Target, bacterial ferredoxin--NADP(+) reductase: MWTRGRVIERIDWNDKLFSLRIAAELASFIPGQFIKLSQLQGDKRVARAYSLVNSPDKPYAEILAVAVEDGQLSPQLQHLAIGDEIDITPTATGFMTLDEIPKGELQGRHLWFLATGTAVGPFLSMLDTAEPWQRFEKIVLVYGVREAKDLAYLDKLKGYAAQYPNQFILCLAVTREKLDGALQCRIPDGLVSGEIERKVGLTLSAADSQVMICGNPGMISGAQAALLDKGLSKNLRRAPGQITVEKYW

Starting design, an 89-residue minibinder: MTEKEEFIKDLIDDLFMYLEWSSDDDDKEDLKEKLKEIAEKYFKLIEENGISISPSEFLELFKKFSKNEDYDFDVKFIKDVILEVLKER

Here is the predicted structure of the unmutated complex.
Amino acid sequence: MWTRGRVIERIDWNDKLFSLRIAAELASFIPGQFIKLSQLQGDKRVARAYSLVNSPDKPYAEILAVAVEDGQLSPQLQHLAIGDEIDITPTATGFMTLDEIPKGELQGRHLWFLATGTAVGPFLSMLDTAEPWQRFEKIVLVYGVREAKDLAYLDKLKGYAAQYPNQFILCLAVTREKLDGALQCRIPDGLVSGEIERKVGLTLSAADSQVMICGNPGMISGAQAALLDKGLSKNLRRAPGQITVEKYW
Amino acid sequence: MTEKEEFIKDLIDDLFMYLEWSSDDDDKEDLKEKLKEIAEKYFKLIEENGISISPSEFLELFKKFSKNEDYDFDVKFIKDVILEVLKER
Repeated sequence: MWTRGRVIERIDWNDKLFSLRIAAELASFIPGQFIKLSQLQGDKRVARAYSLVNSPDKPYAEILAVAVEDGQLSPQLQHLAIGDEIDITPTATGFMTLDEIPKGELQGRHLWFLATGTAVGPFLSMLDTAEPWQRFEKIVLVYGVREAKDLAYLDKLKGYAAQYPNQFILCLAVTREKLDGALQCRIPDGLVSGEIERKVGLTLSAADSQVMICGNPGMISGAQAALLDKGLSKNLRRAPGQITVEKYW
Repeated sequence: MTEKEEFIKDLIDDLFMYLEWSSDDDDKEDLKEKLKEIAEKYFKLIEENGISISPSEFLELFKKFSKNEDYDFDVKFIKDVILEVLKER
């Protein structure tokens, strides 16, 4: 099931990292969900999943992508111009959403987003709605990239910090260069060492914290292990906890 | 390809894609509940289009559209999820 979309805006963050805004008929979705983008390439349809970066009230789907040299779709997406067409799924799916986060006694006070690379996208979708701001006293984004040029949406993220100065905390982690005001560590290492908690000024605990993790498998595995060691548990529908994950590739 | 075949192919593809995106599934019952939710949405769409599928029709199409000819745990798991949803309707 495919609907035809049209590129109405593109943003190039660096030579490989870009965003597309696609005008299409998309059903209402929950922030954190993803869609598929596809192209017919000869007789074969090539499709890949992309998290929605926009809030559900926008008249477009926005995705954040990196062009992978040997990729079957992302290099073609990188070359789409305004006015070019791309097929999308008309409905979104996915379970890394605030609907899956327990309310009441088990919710805690603080919401932590741990993201690497393009996996910042679903958290931007959430931050652009009222719900996280209404449910949590503090919201933390820990945003890990290799180099400063890989930071997408940095002005938008700084905008949230300015708009919510007593509620939103942005913690950048840039591993392969020194950047003033950023940690120079991988997210799992910063959780184990305590650097992230010290930089943020908040303690991760089962009583206070909900943690959503999106990124590459190494980051997810390492961050999850660190959080389990701090006494947090996996968030399951039959056994609510504090750790919700979704991997990207 | 028929309309029924398109719906079933899309469902199978979506469930396998979700497994590829999921990194943490030590609890197979939690995963099963989520995959069933996806499948239920697809079968609701099928009903709204006046289409029905029997378990035997599904099994034939699953074999046709499944990529994995090795019967590993994931292939069997996806098949069983869809069969459970069909049975409950």

The site consists mainly of target strands and loops. Binder helix 1 runs from target M1, past K36, to a patch formed by F34, A49, E246 and Y248, where binder W21 sits. An acidic binder loop and helix 2 face the target's basic K234, R237 and R238, and helix 2 also covers target F95. All structures and effects described here come from computation and not from experiment.

D24N/D27T/K34R/Y42F pushes predicted binding downward. In the binder loop, T27 gives up the contacts D27 makes with target L236 and R238, and N24 only grazes target K247. In helix 2, F42 loses the packing of Y42 on target M1, while R34 gains a salt bridge to target E100 but lies close to the like charge of R237. The losses may outweigh the new pairing, although no single substitution can be blamed. The starting design remains the parent sequence.

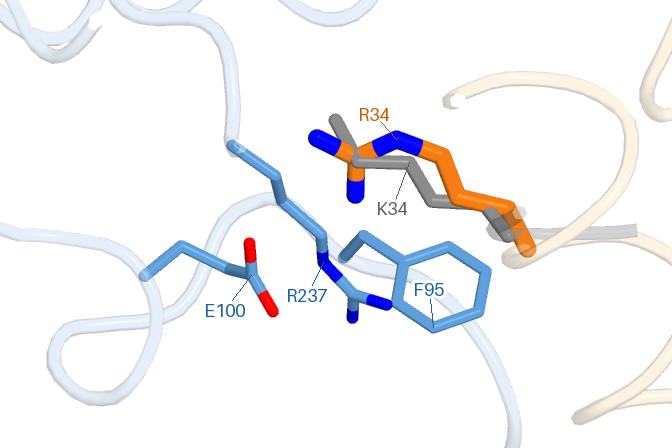
K34R is shown with target F95, E100 and R237, with the old side chain in gray, the new one in orange and target residues in blue. The close-ups each come from a single predicted structure, whose polar contacts are dashed; some don't hold up in repeat predictions, and the text doesn't count them.

In the M17I variant, predicted recognition of the target is improved over the parent sequence. Binder M17, in helix 1, rests on target F34, K36 and A49. Isoleucine keeps F34 and K36, and binder I38 now packs against target T93. A branched, less flexible hydrophobic side chain may suit this surface at a lower cost in mobility. M17I is carried forward.

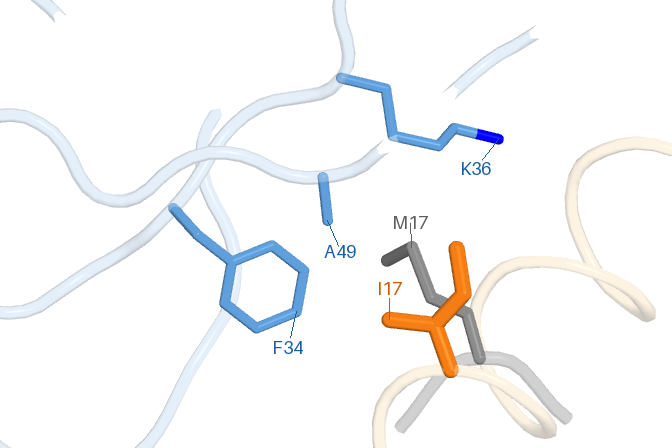
M17I is shown with target F34, K36 and A49.

For the Y18S/W21A/D30M/L45Y variant, the computed strength of binding shrinks. Binder S18 loses the tyrosine's contact with target F95. A21 keeps a backbone hydrogen bond to target K247 and touches W249, but no longer covers F34, A49, E246 or Y248. Binder M30 trades a hydrogen bond to target R237 for packing, and Y45 stays on target M1. Removing the aromatic side chains from helix 1 is a plausible cause, though the variant does not isolate it.

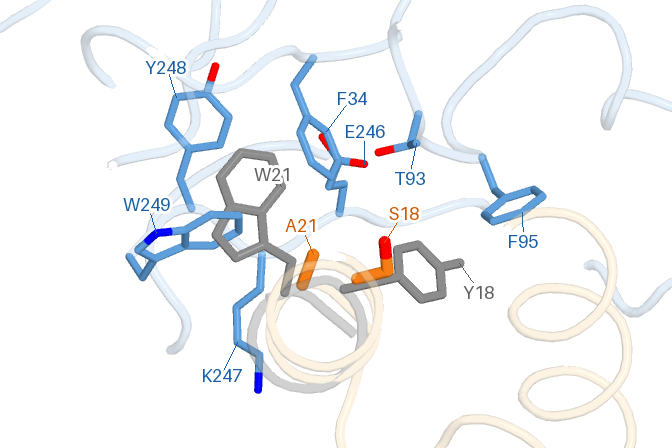
W21A and Y18S are shown with target F34, T93, F95, E246, K247, Y248 and W249.

W21E drives predicted binding sharply downward. Glutamate makes only slight contact with target K247, the tryptophan's packing and backbone hydrogen bond disappear, and binder I17 comes away from target F34 and K36. The likely explanation is that glutamate leaves the patch poorly covered while bringing a negative charge toward target E246.

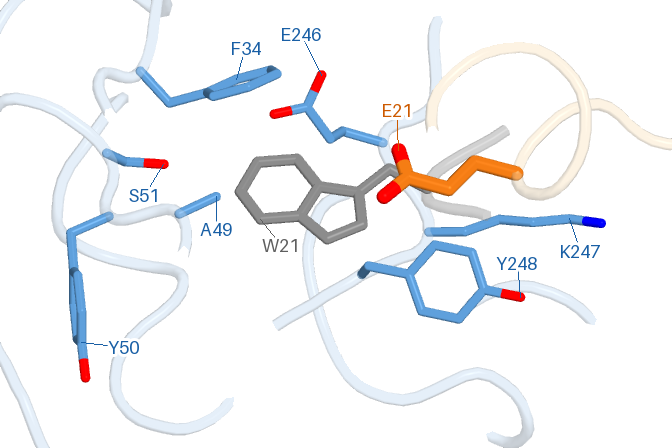
W21E is shown with target F34, A49, Y50, S51, E246, K247 and Y248.

In the D14E/D27W/E33F/L45V variant, modelled recognition is far poorer than in the parent sequence, and the binder cannot be placed reliably. In the parent, binder D14 pairs with target K36, D27 lies on L236, E33 pairs with R237, and L45 touches M1. Replacing acids with bulky aromatics beside the target's arginines could be disruptive, but without a dependable structure the cause is open.

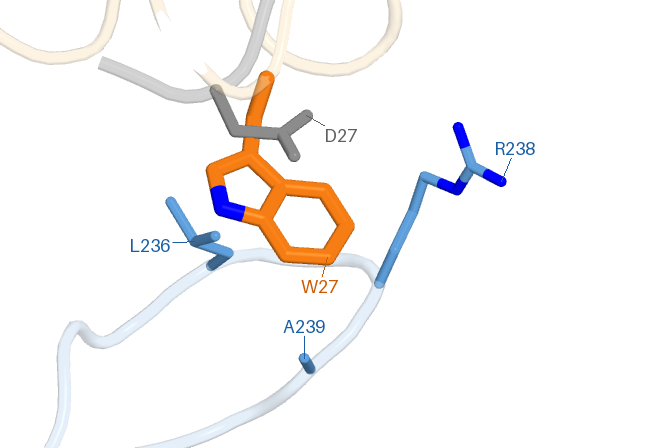
D27W is shown with target L236, R238 and A239.

For the I17R variant, the expected strength of binding shrinks greatly. Arginine loses the isoleucine's packing on target F34 and K36 and puts a positive charge next to that lysine. The backbone hydrogen bond from binder W21 to target K247 and the salt bridge from binder E29 to target R238 also go. Together with the methionine and isoleucine results, this suggests that position 17 needs a nonpolar side chain.

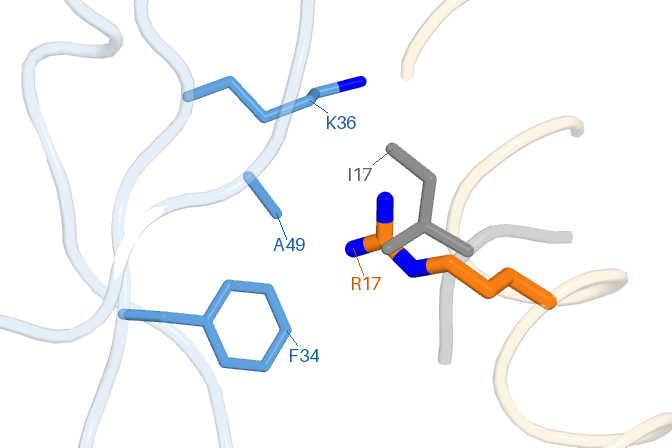
I17R is shown with target F34, K36 and A49.

D10H pushes predicted binding upward. Binder D10, in helix 1, only hydrogen-bonds to the backbone of target M1. Histidine keeps that bond, packs on target M1 and W2, and hydrogen-bonds to K36. Nearby, binder D13 gains a salt bridge to target K36 and D14 engages target T93, although L45 leaves M1. A ring that can both pack and hydrogen-bond appears to suit this mixed surface. D10H joins M17I in the parent sequence.

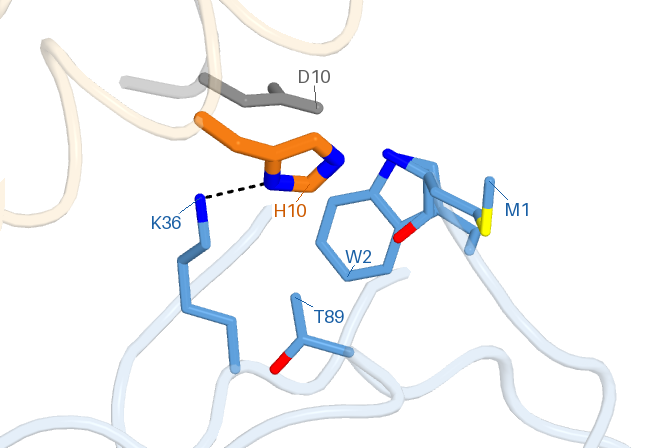
D10H is shown with target M1, W2, K36 and T89.

In the W21R variant, predicted recognition is about equal to that of the parent sequence. Arginine gives up packing on target A49 and K247 but still lies against F34, E246 and Y248 and keeps the backbone bond to K247. It adds a hydrogen bond to target S51 and a salt bridge to E246. Its long chain and flat, charged tip probably compensate for the lost ring, with a charge that complements E246 as glutamate cannot. The parent retains W21.

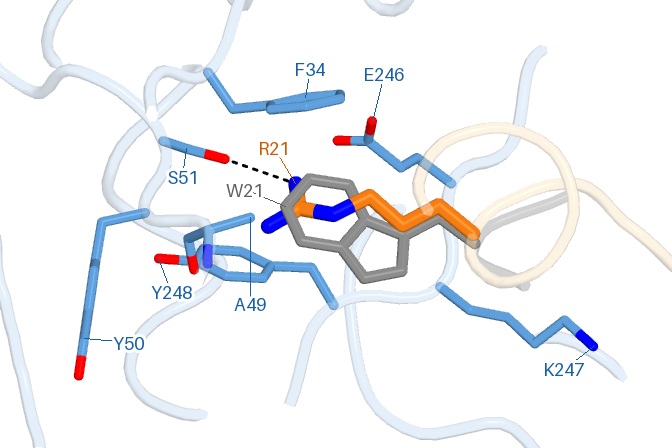
W21R is shown with target F34, A49, Y50, S51, E246, K247 and Y248.

For the H10S/Y18V/S22A/K41R variant, the computed strength of binding persists at about the same level. Binder S10 loses target M1 and W2 but still hydrogen-bonds to K36, and V18 packs on target F34 in place of F95. Binder A22 preserves the backbone bond to target K247, which needs no particular side chain. R41 loses the hydrogen bonds that binder K41 makes to target A92 and T93. The contacts do not fully explain why these losses are tolerated, and the set is not adopted.

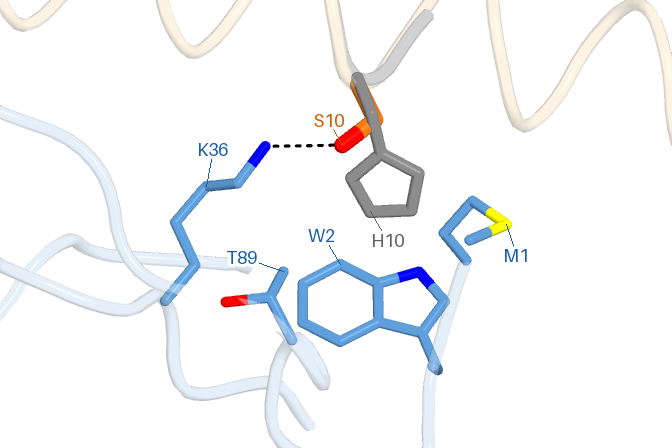
H10S is shown with target M1, W2, K36 and T89.

E6V/E20W/K34Y/E37Y sends predicted binding steeply downward and yields no trustworthy model of the complex. In the parent sequence, binder E6 hydrogen-bonds to the backbone of target M1, and E20 only brushes K247 and W249. Binder K34 and E37 both pack on target F95, with E37 also pairing with R237. Lost polar contacts or crowding by the new rings could be responsible, but their effects cannot be separated.

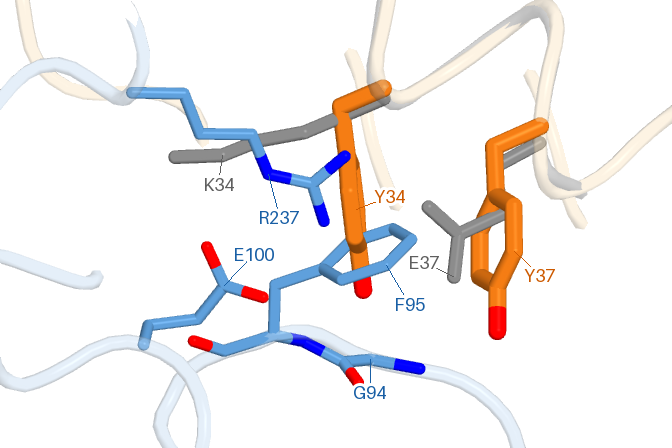
K34Y and E37Y, laid onto the earlier design's pose, are shown with target G94, F95, E100 and R237.

In the D14A/Y18F/E33Q/K41A variant, modelled recognition is much poorer than in the parent sequence. Binder F18 still packs on target F95, but the other substitutions strip away polar contacts. A14 loses the salt bridge to target K36 and the hydrogen bond to T93, Q33 loses the salt bridge to target R237, and A41 no longer holds target A92 or T93. Their combined loss probably accounts for the drop.

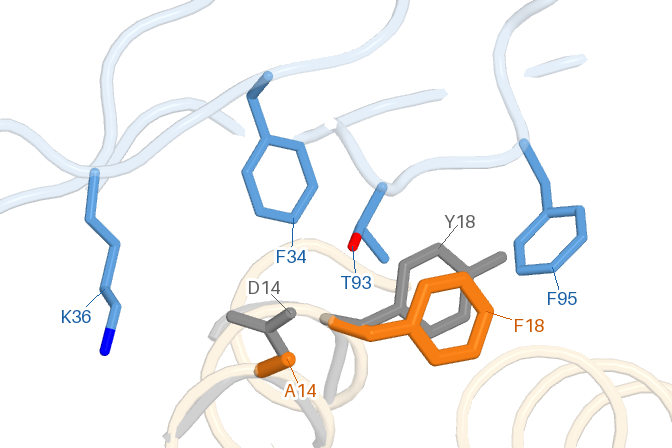
D14A and Y18F are shown with target F34, K36, T93 and F95.

For the H10V/D25R/D27Q/I38L variant, the expected strength of binding falls steeply. Binder V10 packs on target M1 and W2 but cannot form the histidine's hydrogen bonds. In the loop, R25 abandons the hydrogen bond to target Q224 and the salt bridge to K234, while Q27 stays on L236. Binder L38 keeps target T93 but loses F95. Lost hydrogen bonding at position 10 and a less acidic loop facing a basic surface are both plausible contributors.

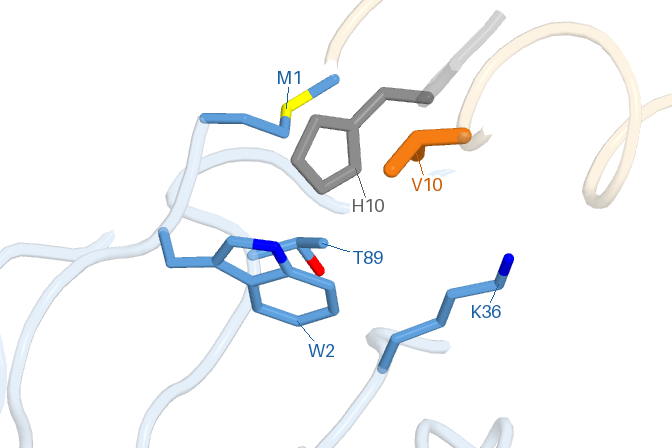
H10V is shown with target M1, W2, K36 and T89.

D13E leaves predicted binding essentially where it is. Either acid at this helix 1 position forms a salt bridge with target K36, and binder H10 gains a backbone hydrogen bond to the same lysine. The flexible lysine can presumably accommodate the extra methylene. The parent sequence keeps D13.

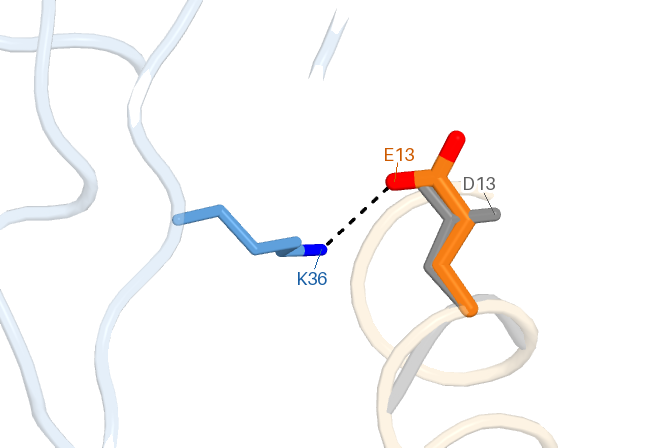
D13E is shown with target K36.

In the E6D variant, computed recognition roughly matches that of the parent sequence. The shorter acid, near the start of helix 1, preserves the hydrogen bond to the backbone of target M1 and also packs against that residue. Binder H10 gains a hydrogen bond to target W2. These additions bring no clear benefit, and E6 stays.

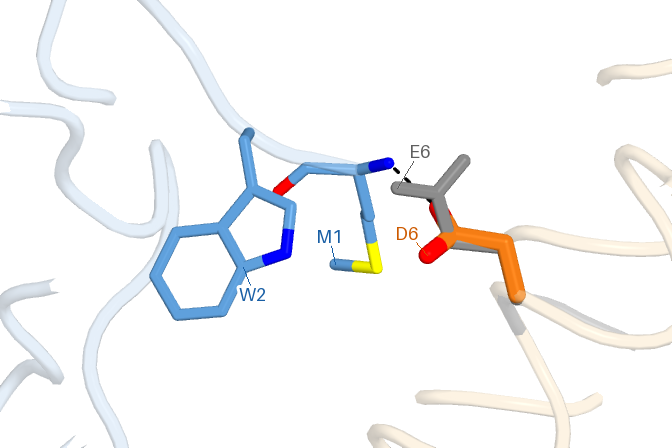
E6D is shown with target M1 and W2.

For the E6A variant, the predicted strength of binding shrinks. Alanine cannot make the side-chain hydrogen bond to target M1 and scarcely reaches it, and binder D14 loses its packing on target T93. Binder H10 again bonds to target W2, which is not enough to compensate. Comparison with E6D suggests that the hydrogen bond at position 6 matters more than the length of the acid.

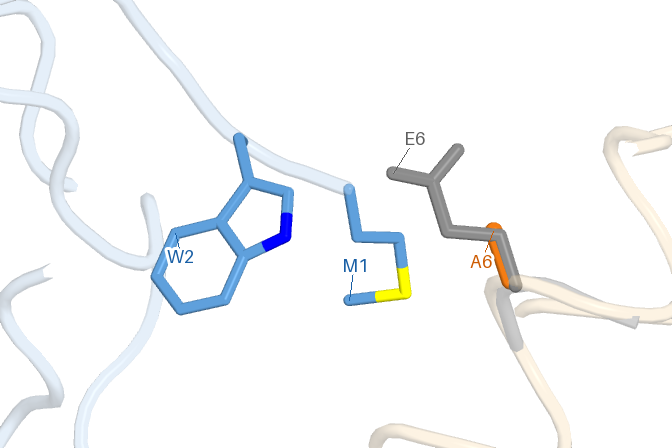
E6A is shown with target M1 and W2.

E33D moves modelled binding in neither direction to any clear extent. Binder E33, in helix 2, forms a salt bridge with target R237, whereas aspartate pairs with R238. The adjacent arginines seem to offer comparable partners for an acid. The parent sequence keeps E33.

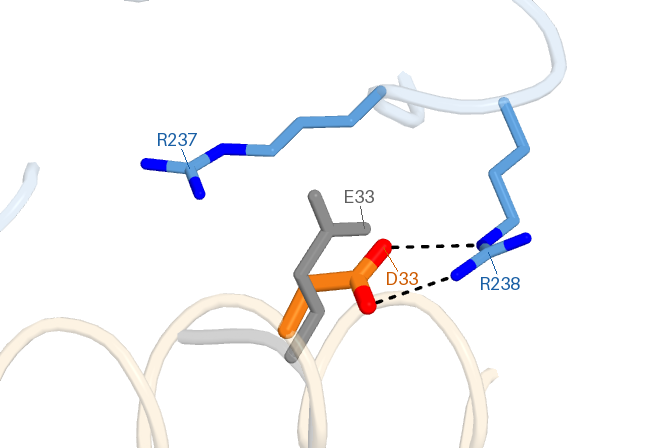
E33D is shown with target R237 and R238.

In the E20N/W21R/D26A/L59K variant, predicted recognition is improved over the parent sequence. Binder R21 again packs on target F34, E246 and Y248, hydrogen-bonds to S51 and pairs with E246. Binder N20 only grazes target K247, A26 gives up a marginal contact with K234, and position 59, in helix 3, has no steady target contact before or after. Binder D14 loses its salt bridge to target K36. Since W21R alone makes little difference, the gain appears to involve the other substitutions, but the contacts do not show how. The whole set is carried forward.

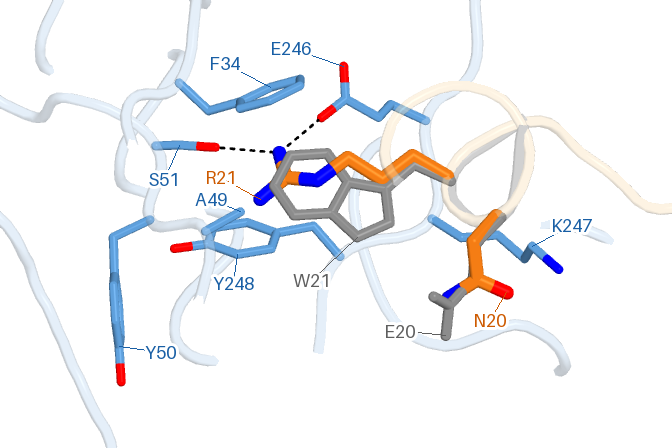
W21R and E20N are shown with target F34, A49, Y50, S51, E246, K247 and Y248.

The best design overall carries D10H/M17I/E20N/W21R/D26A/L59K. Its interface is modelled with confidence, and its predicted binding is far better than that of the starting design.

Final sequence: MTEKEEFIKHLIDDLFIYLNRSSDDADKEDLKEKLKEIAEKYFKLIEENGISISPSEFKELFKKFSKNEDYDFDVKFIKDVILEVLKER

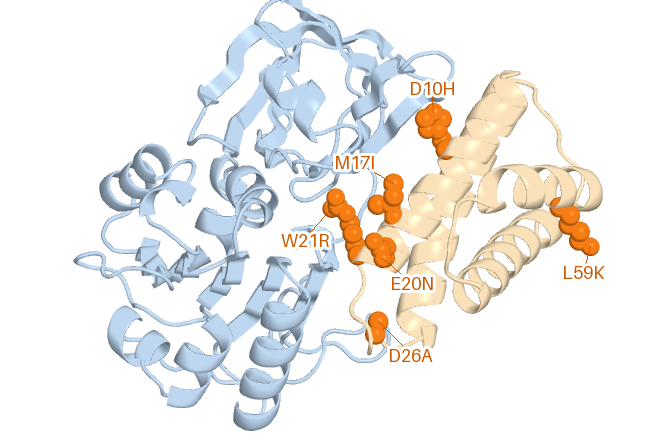
The final complex is shown with the target in pale blue, the binder in pale orange and side chains that differ from the start as orange spheres.

The predictions favor a binder whose helix 1 matches each part of the site. Position 6 is best served by an acid that hydrogen-bonds to the backbone of target M1. Position 10 favors histidine, which packs on target M1 and W2 and bonds to K36, although serine is tolerated in one combination. Position 13 accepts either acid opposite target K36. Position 17 favors a hydrophobic side chain, isoleucine over methionine, against target F34. Position 21 needs a large side chain spanning target F34, E246 and Y248, either tryptophan or arginine.

On evidence mostly from combined substitutions, the predictions also favor keeping acids at binder positions 25, 27, 33 and 37 opposite target K234, R237 and R238, along with the hydrogen bond from binder D14 to target T93 and packing over target F95. The changes to avoid are a positive charge at position 17, a negative charge at 21, alanine at 6, and the removal of several of the binder's acidic contacts at once.